Mutating a helical minibinder against an enterococcal DUF1642 protein

The surface covered by the binder belonged to a DUF1642 domain-containing protein from Enterococcus. It was largely helical, ran from the amino terminus to residues much later in the chain, and mixed aliphatic and aromatic side chains with scattered acidic ones. A minibinder of 67 residues laid two helices across it. All structures and binding effects described here, however plausible, were computed and not measured.

Target sequence: MNKKELISILEGLEGDSFIEKYNEGYDQAVRECLIAAKQLDEPKKVVVPPIIDKFIRENEDPIYEICAWSDHYSSDGRTCEDSKLSAVINWYGKNSNEFYRAVINGYEVKEETLYYVELPEIGYLNNEDGGIKHTEQEIKAIDERYLAFAVKVDGE

Starting binder sequence: SEEVMRKVKKLVVKWLKRRLKRYQRAKKETLARTKSPKKREKARRRFERAIRKLEDAIAEIEASLAQ

Computed backbone of the complex, before any changes:
């Protein structure tokens, strides 16, 4: 069975609308995975943030899990209080094709630069979840002005 | 790429089996709550057709994986 035959089988399963709403998010993920599979000849692996690498490694079926979580929080207006899961859902929402490519074809992990934030008279900024080492984006989320006090963490 | 296609086929089978379980559950629930015999029979035929399509697709892809 080649890629065209597999796509044809899946296309033949689409459009039975009597429960389409119930399966709509899942069917979309399957079609997007087939689009990613059509790119099997891509010479370079996709690069994903470390939090996405962790999510993929920790879940047996990362595509199913992220589709279920994304549908759960977007369709009911619910808010995800887990900051790590929220970050995964947000990245997936902006980079769904890259997510599918990463799971199917493999990926490389983006190395993120970490910073200490030395606040005058206070000391190091401490995020309870991340400790005293922060990414640029984490610093901006707290207060963009703190970037002025950021000192790059030296790997040695 | 043959290994990647095999991974895609395995993922697709897993997803179709989950969809099959959802359809079987939805069939049971719909038939239980549908009072009209005419509407119940129409629903039964629609579910059975959808379930058969899923079963046939799963079997075809699994046969391909066995090669």
């Amino acid at each position: 069975m080649n890629k065209k035959e597999l796509i044809s089988i899946l296309e033949g399963l689409e459009g039975d609308s009597f429960i389409e709403k119930y399966n709509e998010g899942y069917d979309q993920a399957v079609r997007e995975c087939l689009i990613a599979a059509k790119q099997l000849d891509e010479p370079k692996k996709v690069v994903v943030p470390p939090i996405i690498d962790k999510f993929i490694r920790e879940n047996e079926d990362p595509i199913y899990e992220i589709c279920a979580w994304s549908d759960h929080y977007s369709s009911d207006g619910r808010t995800c209080e887990d900051s790590k899961l929220s970050a995964v859902i947000n990245w997936y929402g902006k980079n769904s094709n890259e997510f599918y490519r990463a799971v199917i074809n493999g990926y490389e992990v983006k190395e993120e630069t970490l910073y200490y934030v030395e606040l005058p008279e206070i000391g190091y900024l401490n995020n309870e979840d991340g400790g005293i080492k922060h990414t640029e984006q984490e610093i901006k989320a707290i207060d963009e002005r703190y970037l002025a006090f950021a000192v790059k963490v030296d790997g040695e | 790429s043959e290994e990647v296609m095999r991974k895609v086929k395995k993922l697709v089978v897993k997803w179709l089996k989950r969809r099959l379980k959802r359809y079987q559950r939805a069939k049971k629930e719909t038939l239980a709550r549908t009072k009209s015999p005419k509407k119940r029979e129409k629903a039964r035929r629609r579910f059975e057709r959808a379930i058969r399509k899923l079963e046939d697709a799963i079997a075809e892809i699994e046969a391909s994986l066995a090669q």

Each step mutated the best binder so far, called the reference, and was judged against it.

Step 1. Basically, K53F and E60K together pushed predicted binding downward. In the binder's second helix, Lys53 had grazed target Gly12 and Leu13, while Glu60 had rested against target Met1 and Ile9. The mutant could not be placed on the target with confidence, so its contacts were unknown. The pair removed one positive charge and reversed a negative one, and neither change could be blamed alone.

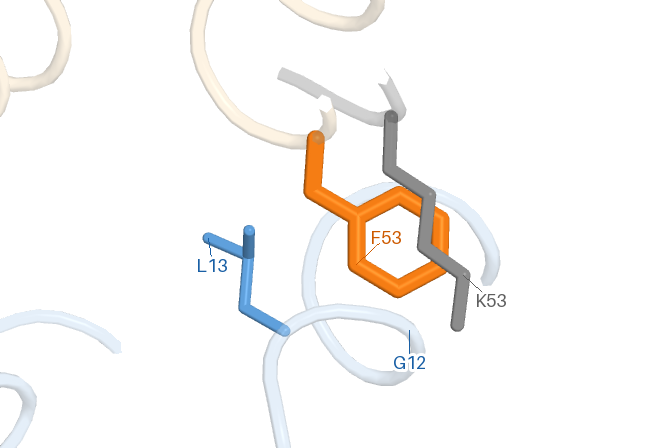
K53F beside target Gly12 and Leu13, with the old side chain in gray, the new one in orange and target residues in blue. The close-ups each come from a single predicted structure, whose polar contacts are dashed; some don't hold up in repeat predictions, and the text doesn't count them.

Step 2. A57F in the binder was expected to lower affinity for the target. Ala57, in the second helix, had touched target Leu13, and no reliable complex emerged with phenylalanine there. A methyl group allows two helices to approach closely, and the much larger ring may have found no room.

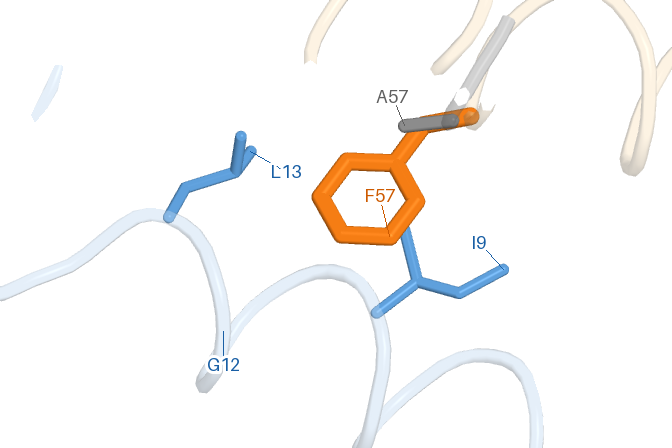
A57F with target Ile9, Gly12 and Leu13.

Step 3. The E60Y substitution reduced predicted affinity for the target. It replaced the glutamate lying against target Met1 and Ile9, and left the binding mode uncertain. Since both mutants lacking Glu60 fared badly, its shape or charge may have mattered, although it had formed no salt bridge with the target.

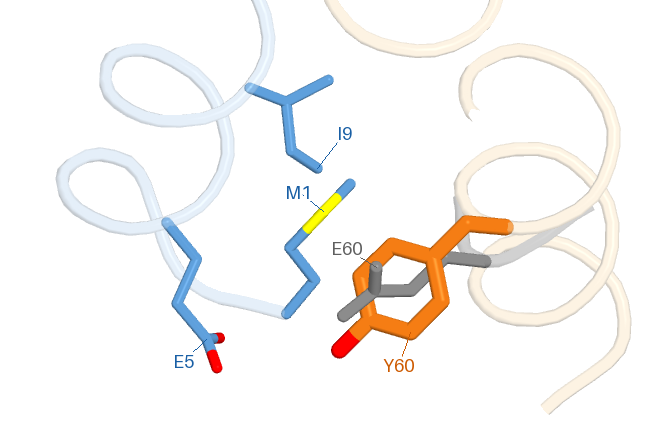
E60Y with target Met1, Glu5 and Ile9.

Step 4. Carrying V4I, the binder was predicted to attach to the target with about equal firmness. Near the start of the first helix, isoleucine met target Leu40 just as valine had. The extra carbon apparently found nothing useful to do, and the mutation was not kept.

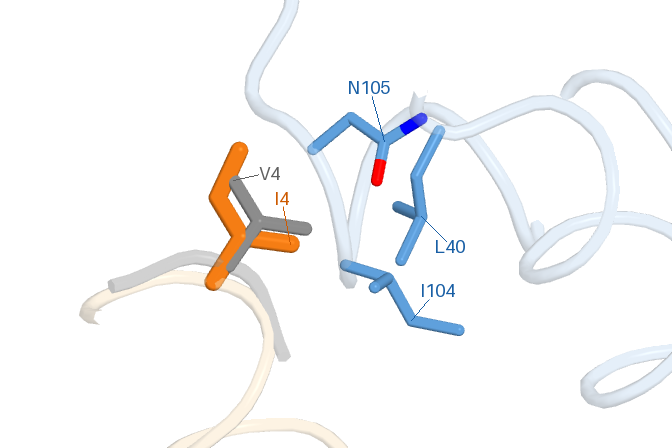
V4I with target Leu40, Ile104 and Asn105.

Step 5. For modelled binding to the target, K7I was harmful. Lys7 of the first helix had only brushed target Ile104, yet the isoleucine mutant had no dependable placement. So faint a contact did not explain the loss, and a hydrophobic neighbour evidently did not guarantee that a hydrophobic replacement would suit.

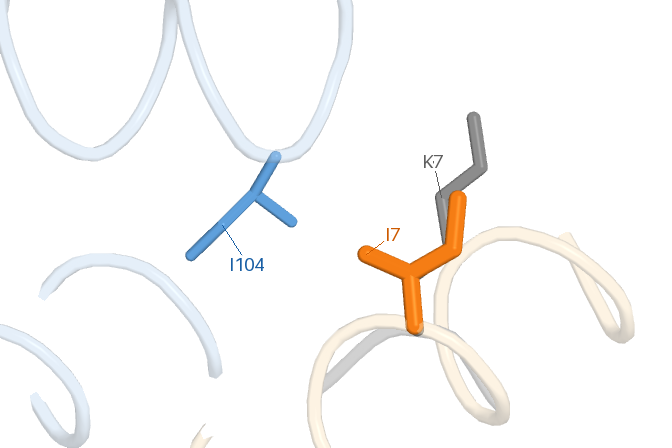
K7I with target Ile104.

Step 6. Under R19H, predicted binding to the target was worse. Arg19, in the binder's first helix, had formed a salt bridge with target Asp27. Histidine is shorter and mostly uncharged, and may have lost that pairing without supplying a substitute, but the mutant's position was too uncertain to tell.

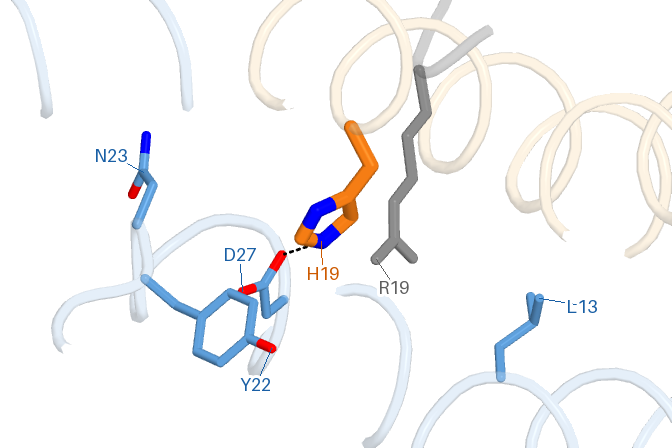
R19H with target Leu13, Tyr22, Asn23 and Asp27.

Step 7. Basically, V4N pushed predicted binding neither up nor down. Asparagine gave up valine's packing against target Leu40 and merely skimmed Leu40, Ile104 and Asn105. Binder Met5 and Val8 picked up Leu40, and Val12 reached target Cys33. Meanwhile binder Trp15 left target Tyr26 and Val30, and Arg19 lost its bridge to Asp27. Gains and losses seemed to cancel, suggesting that this particular bridge was dispensable. The starting design remained the reference.

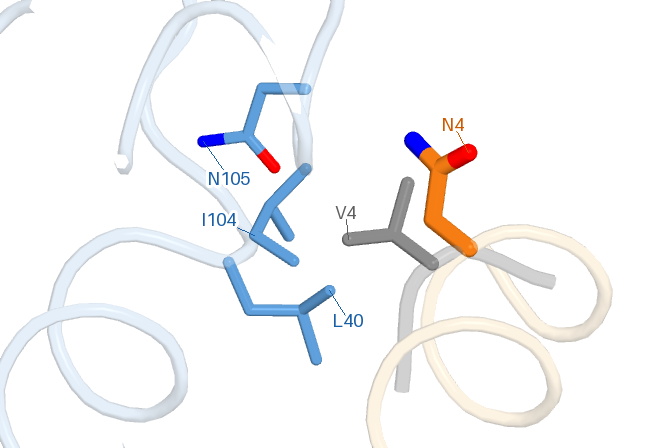
V4N with target Leu40, Ile104 and Asn105.

Step 8. K9P in the binder was expected to weaken affinity for the target. Lys9 had lain against target Met1 and hydrogen-bonded to its backbone, whereas the mutant yielded no trustworthy complex. Proline lacks the amide hydrogen that a helix needs, so it probably distorted the first helix as well as removing those contacts.

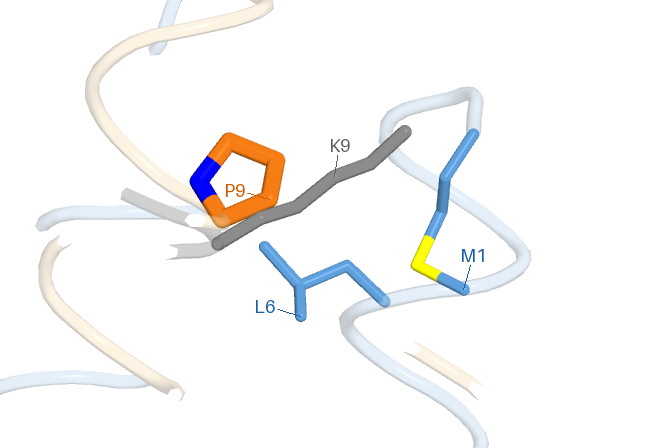
K9P with target Met1 and Leu6.

Step 9. The K28A substitution was essentially neutral with respect to predicted affinity. Neither lysine nor alanine at this position in the first helix made lasting contact with the target. Trimming a side chain away from the interface apparently changed little, and the mutation was set aside.

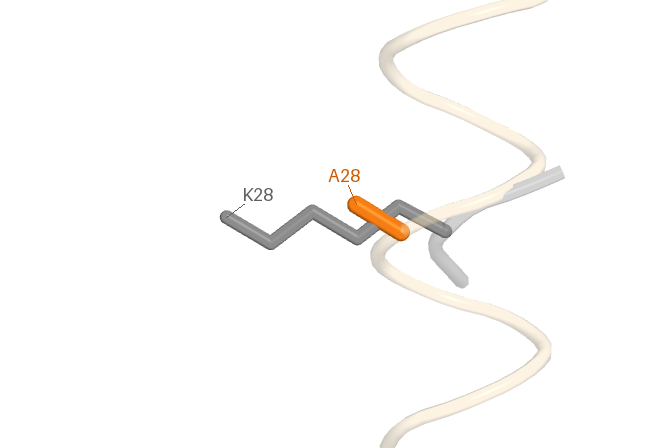
K28A, with no target residue near enough to be drawn.

Step 10. Carrying Y23L and K53R, the binder was predicted to attach more firmly, and it became the reference. Leu23 kept the contact that tyrosine had made with target Ile19. Arg53, where lysine had scarcely reached the target, hydrogen-bonded to the backbone of Gly12 and formed a salt bridge with Asp16. Its broad guanidinium group suits such double duty, although the benefit could not be divided between the mutations. Elsewhere, binder Met5 and Val8 gained target Leu40 and Leu11 gained Ile63, while Trp15 lost Tyr26 and Val30 and Arg18 lost its bridge to Asp61.

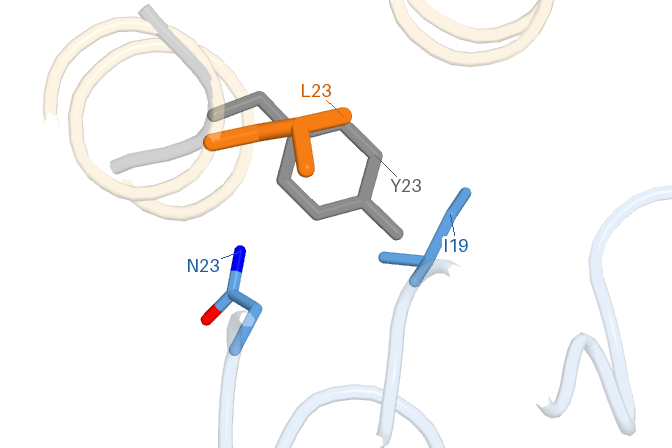
Y23L with target Ile19 and Asn23, the old binder superimposed on the new pose.

Step 11. For predicted binding to the target, V4S was beneficial, and it was carried forward. In the reference, Val4 had leaned on target Ile104. Serine instead hydrogen-bonded to the backbone of Ile104 and to Asn105. Its small hydroxyl-bearing side chain seemed to fit these polar groups in a way that isoleucine and the larger asparagine had not, though those had been tried in the starting design.

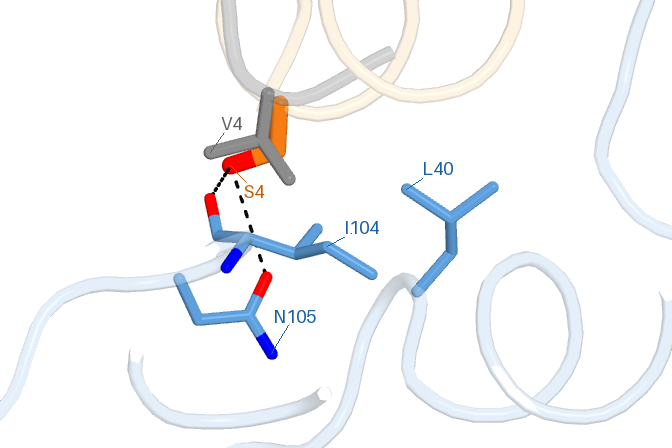
V4S with target Leu40, Ile104 and Asn105.

Step 12. Under R19K, modelled binding to the target was practically unaffected. By now binder Arg19 hydrogen-bonded to target Asn23 and the backbone of Glu24, and lay along Gly25, Tyr26 and Ala29. Lysine retained only the bond from its own backbone to Asn23 and the contact with Tyr26. The guanidinium's hydrogen bonds therefore appeared to contribute little on balance. Arginine stayed in the reference.

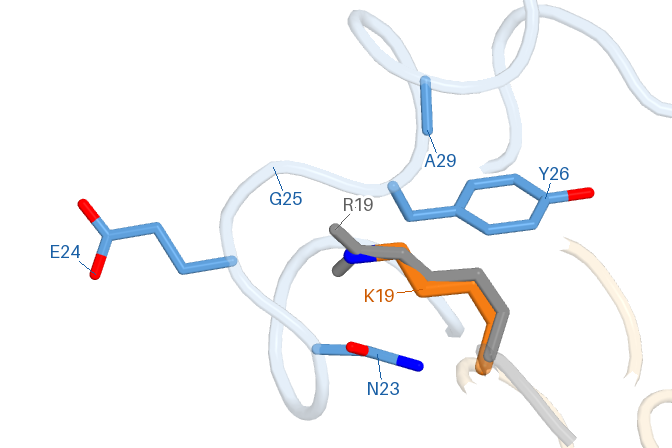
R19K with target Asn23, Glu24, Gly25, Tyr26 and Ala29.

Step 13. Basically, V8Y and S64W together pushed predicted binding far downward. Binder Val8 had nestled among target Ala36, Ala37, Leu40 and Ile104. Tyrosine left Ile104, reached Leu6 and Cys33, and hydrogen-bonded to the Cys33 backbone. At the end of the second helix, Trp64 kept serine's contact with target Met1 and added a bond to its backbone. Despite these additions, binder Ser4 lost its hydrogen bonds to Ile104 and Asn105, and Met5 lost Asn2. The added bulk may have displaced the start of the first helix, but neither ring was tested alone.

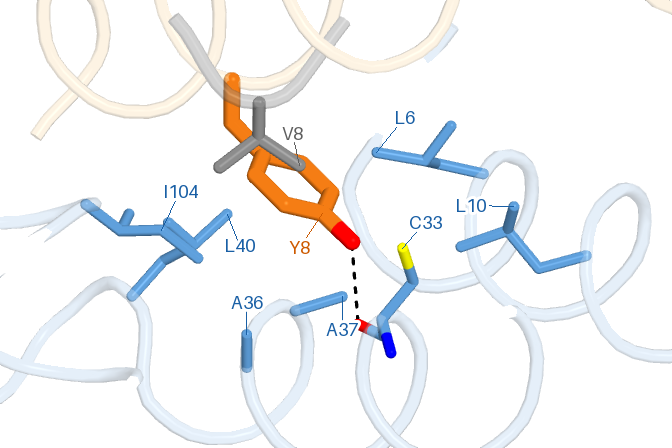
V8Y with target Leu6, Leu10, Cys33, Ala36, Ala37, Leu40 and Ile104.

Step 14. R19F in the binder was expected to raise affinity for the target, and the mutant became the reference. Phenylalanine gave up arginine's hydrogen bonds and settled against target Asn23, Tyr26 and Ala29. A nonpolar ring probably suited this patch better than the flexible, charged arginine and lysine, or the smaller, polar histidine tried in the starting design. Binder Lys7 also gained a hydrogen bond to the backbone of target Val103, Val8 reached Leu6, and Leu11 reached Tyr64. In exchange, binder Leu23 lost target Ile19, and Leu54 lost Leu13 and Tyr26.

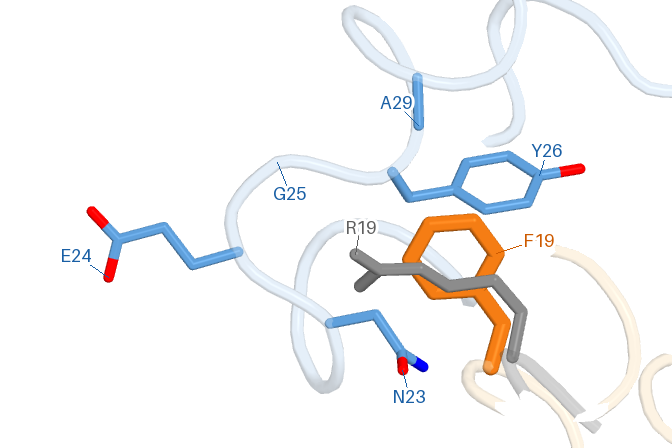
R19F with target Asn23, Glu24, Gly25, Tyr26 and Ala29.

Step 15. The L11F substitution made no clear difference to predicted affinity and was not retained. Leu11, in the first helix, had touched target Ile63 and Tyr64. Phenylalanine kept Ile63 but traded Tyr64 for Cys33 and Ala36, while binder Val8 slipped away from Leu6. One set of hydrophobic contacts seemed simply to replace another.

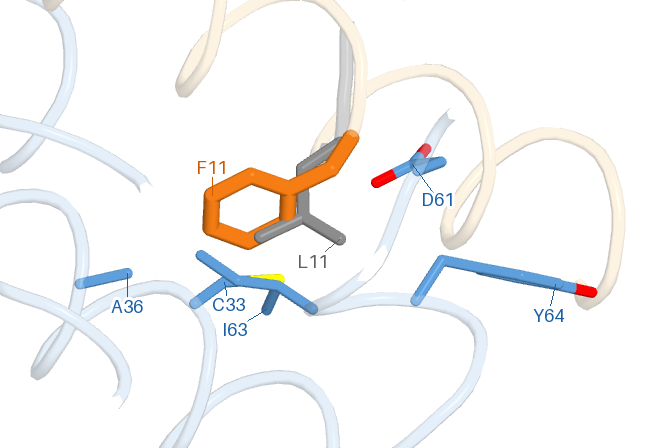
L11F with target Cys33, Ala36, Asp61, Ile63 and Tyr64.

Step 16. Carrying A50L, the binder was predicted to attach less firmly. At this position in the second helix, leucine met the same target residues as alanine, Phe18 and Ile19. However, binder Leu54 lost Ile19, and both Leu11 and Arg18 lost target Tyr64. The larger side chain may have acted as a wedge, loosening contacts some distance away.

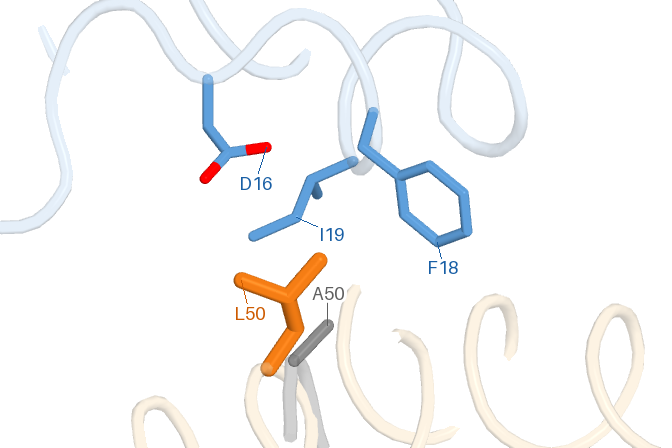
A50L with target Asp16, Phe18 and Ile19.

Step 17. For modelled binding to the target, S4D with K9M was inconsequential, and neither was kept. Binder Ser4 had touched target Ile104 and bonded to its backbone, whereas aspartate only grazed Leu40. Met9 lay against target Met1, as lysine had. Binder Lys7 lost its bond to Val103, and Val8 lost Leu6 and Ile104, but Met5 gained Met1 and Leu6, and Ser64 bonded to the Met1 backbone. A closer hold on the target's amino terminus may have offset the losses, though the separate effects remained unknown.

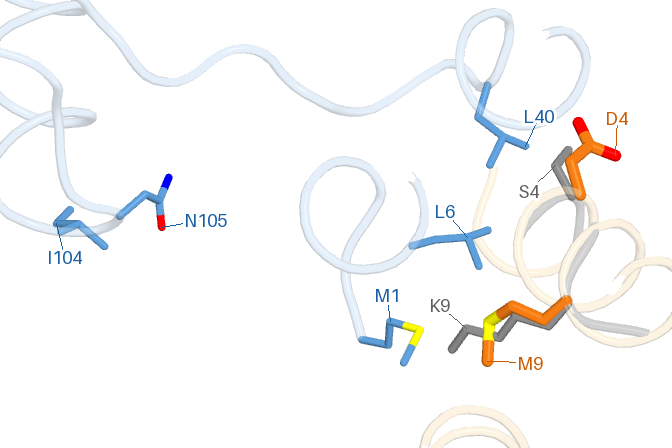
S4D and K9M with target Met1, Leu6, Leu40, Ile104 and Asn105.

Step 18. Under R22S, predicted binding to the target was about the same. Arg22 of the first helix had rested on target Asn23. Serine hydrogen-bonded to Asn23 and the backbone of Tyr22, and binder Leu23 regained target Ile19. The new bonds may only have replaced ones otherwise made with water, and the reference stood.

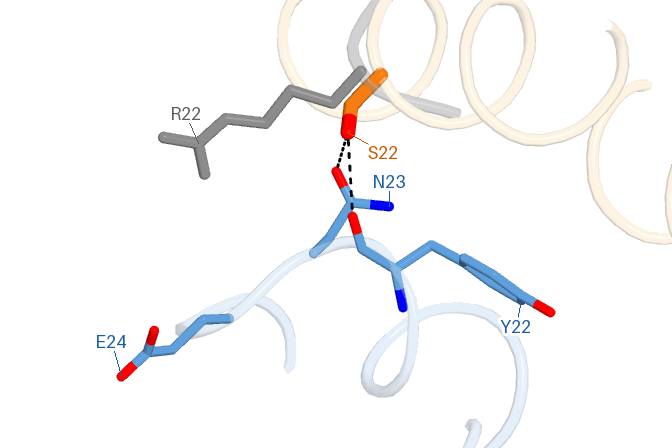
R22S with target Tyr22, Asn23 and Glu24.

The best design was the one reached in step 14, carrying V4S, R19F, Y23L and K53R. It had a confidently modelled interface and was predicted to bind far better than the starting design.

Final binder sequence: SEESMRKVKKLVVKWLKRFLKRLQRAKKETLARTKSPKKREKARRRFERAIRRLEDAIAEIEASLAQ

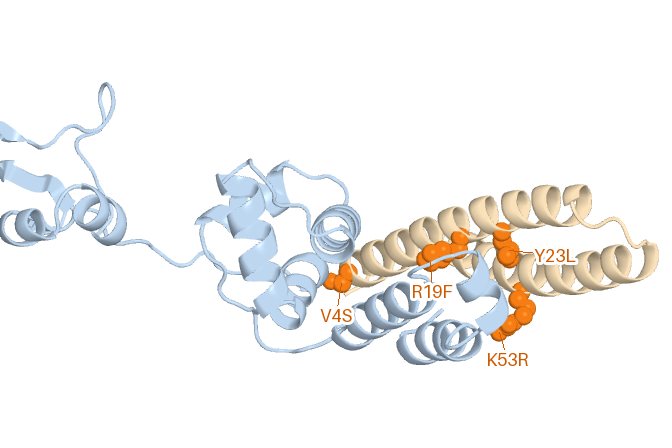
The whole final complex, with the target in pale blue, the binder in pale orange and side chains that differ from the start as orange spheres.

For this target, the predictions favored a hydrophobic first helix with well-placed polar groups at its margins. Binder Val8 sat among target Leu6, Ala36, Ala37, Leu40 and Ile104. Binder Leu11, Val12, Trp15 and Leu16 covered the surface formed by target Leu10, Leu13, Cys33, Ile63 and Tyr64, although only Leu11 among these was varied, and it tolerated phenylalanine. Position 19 did best with phenylalanine against target Tyr26 and Ala29, and position 4 with serine beside the Ile104 backbone. On the second helix, the models favored Arg53 facing target Gly12 and Asp16, introduced together with Leu23 on the first helix. They also favored retaining small alanines at 50 and 57, and Glu60 beside target Met1 and Ile9.

The predictions argued against enlarging those alanines, placing large aromatics at binder positions 8 and 64 together, putting proline within the first helix, or introducing isoleucine at 7, histidine at 19 or tyrosine at 60. Positions 22 and 28 accepted smaller side chains. Overall, the models favored side chains that fitted the available space and left neighbouring contacts largely in place over those that merely added bulk or hydrogen bonds.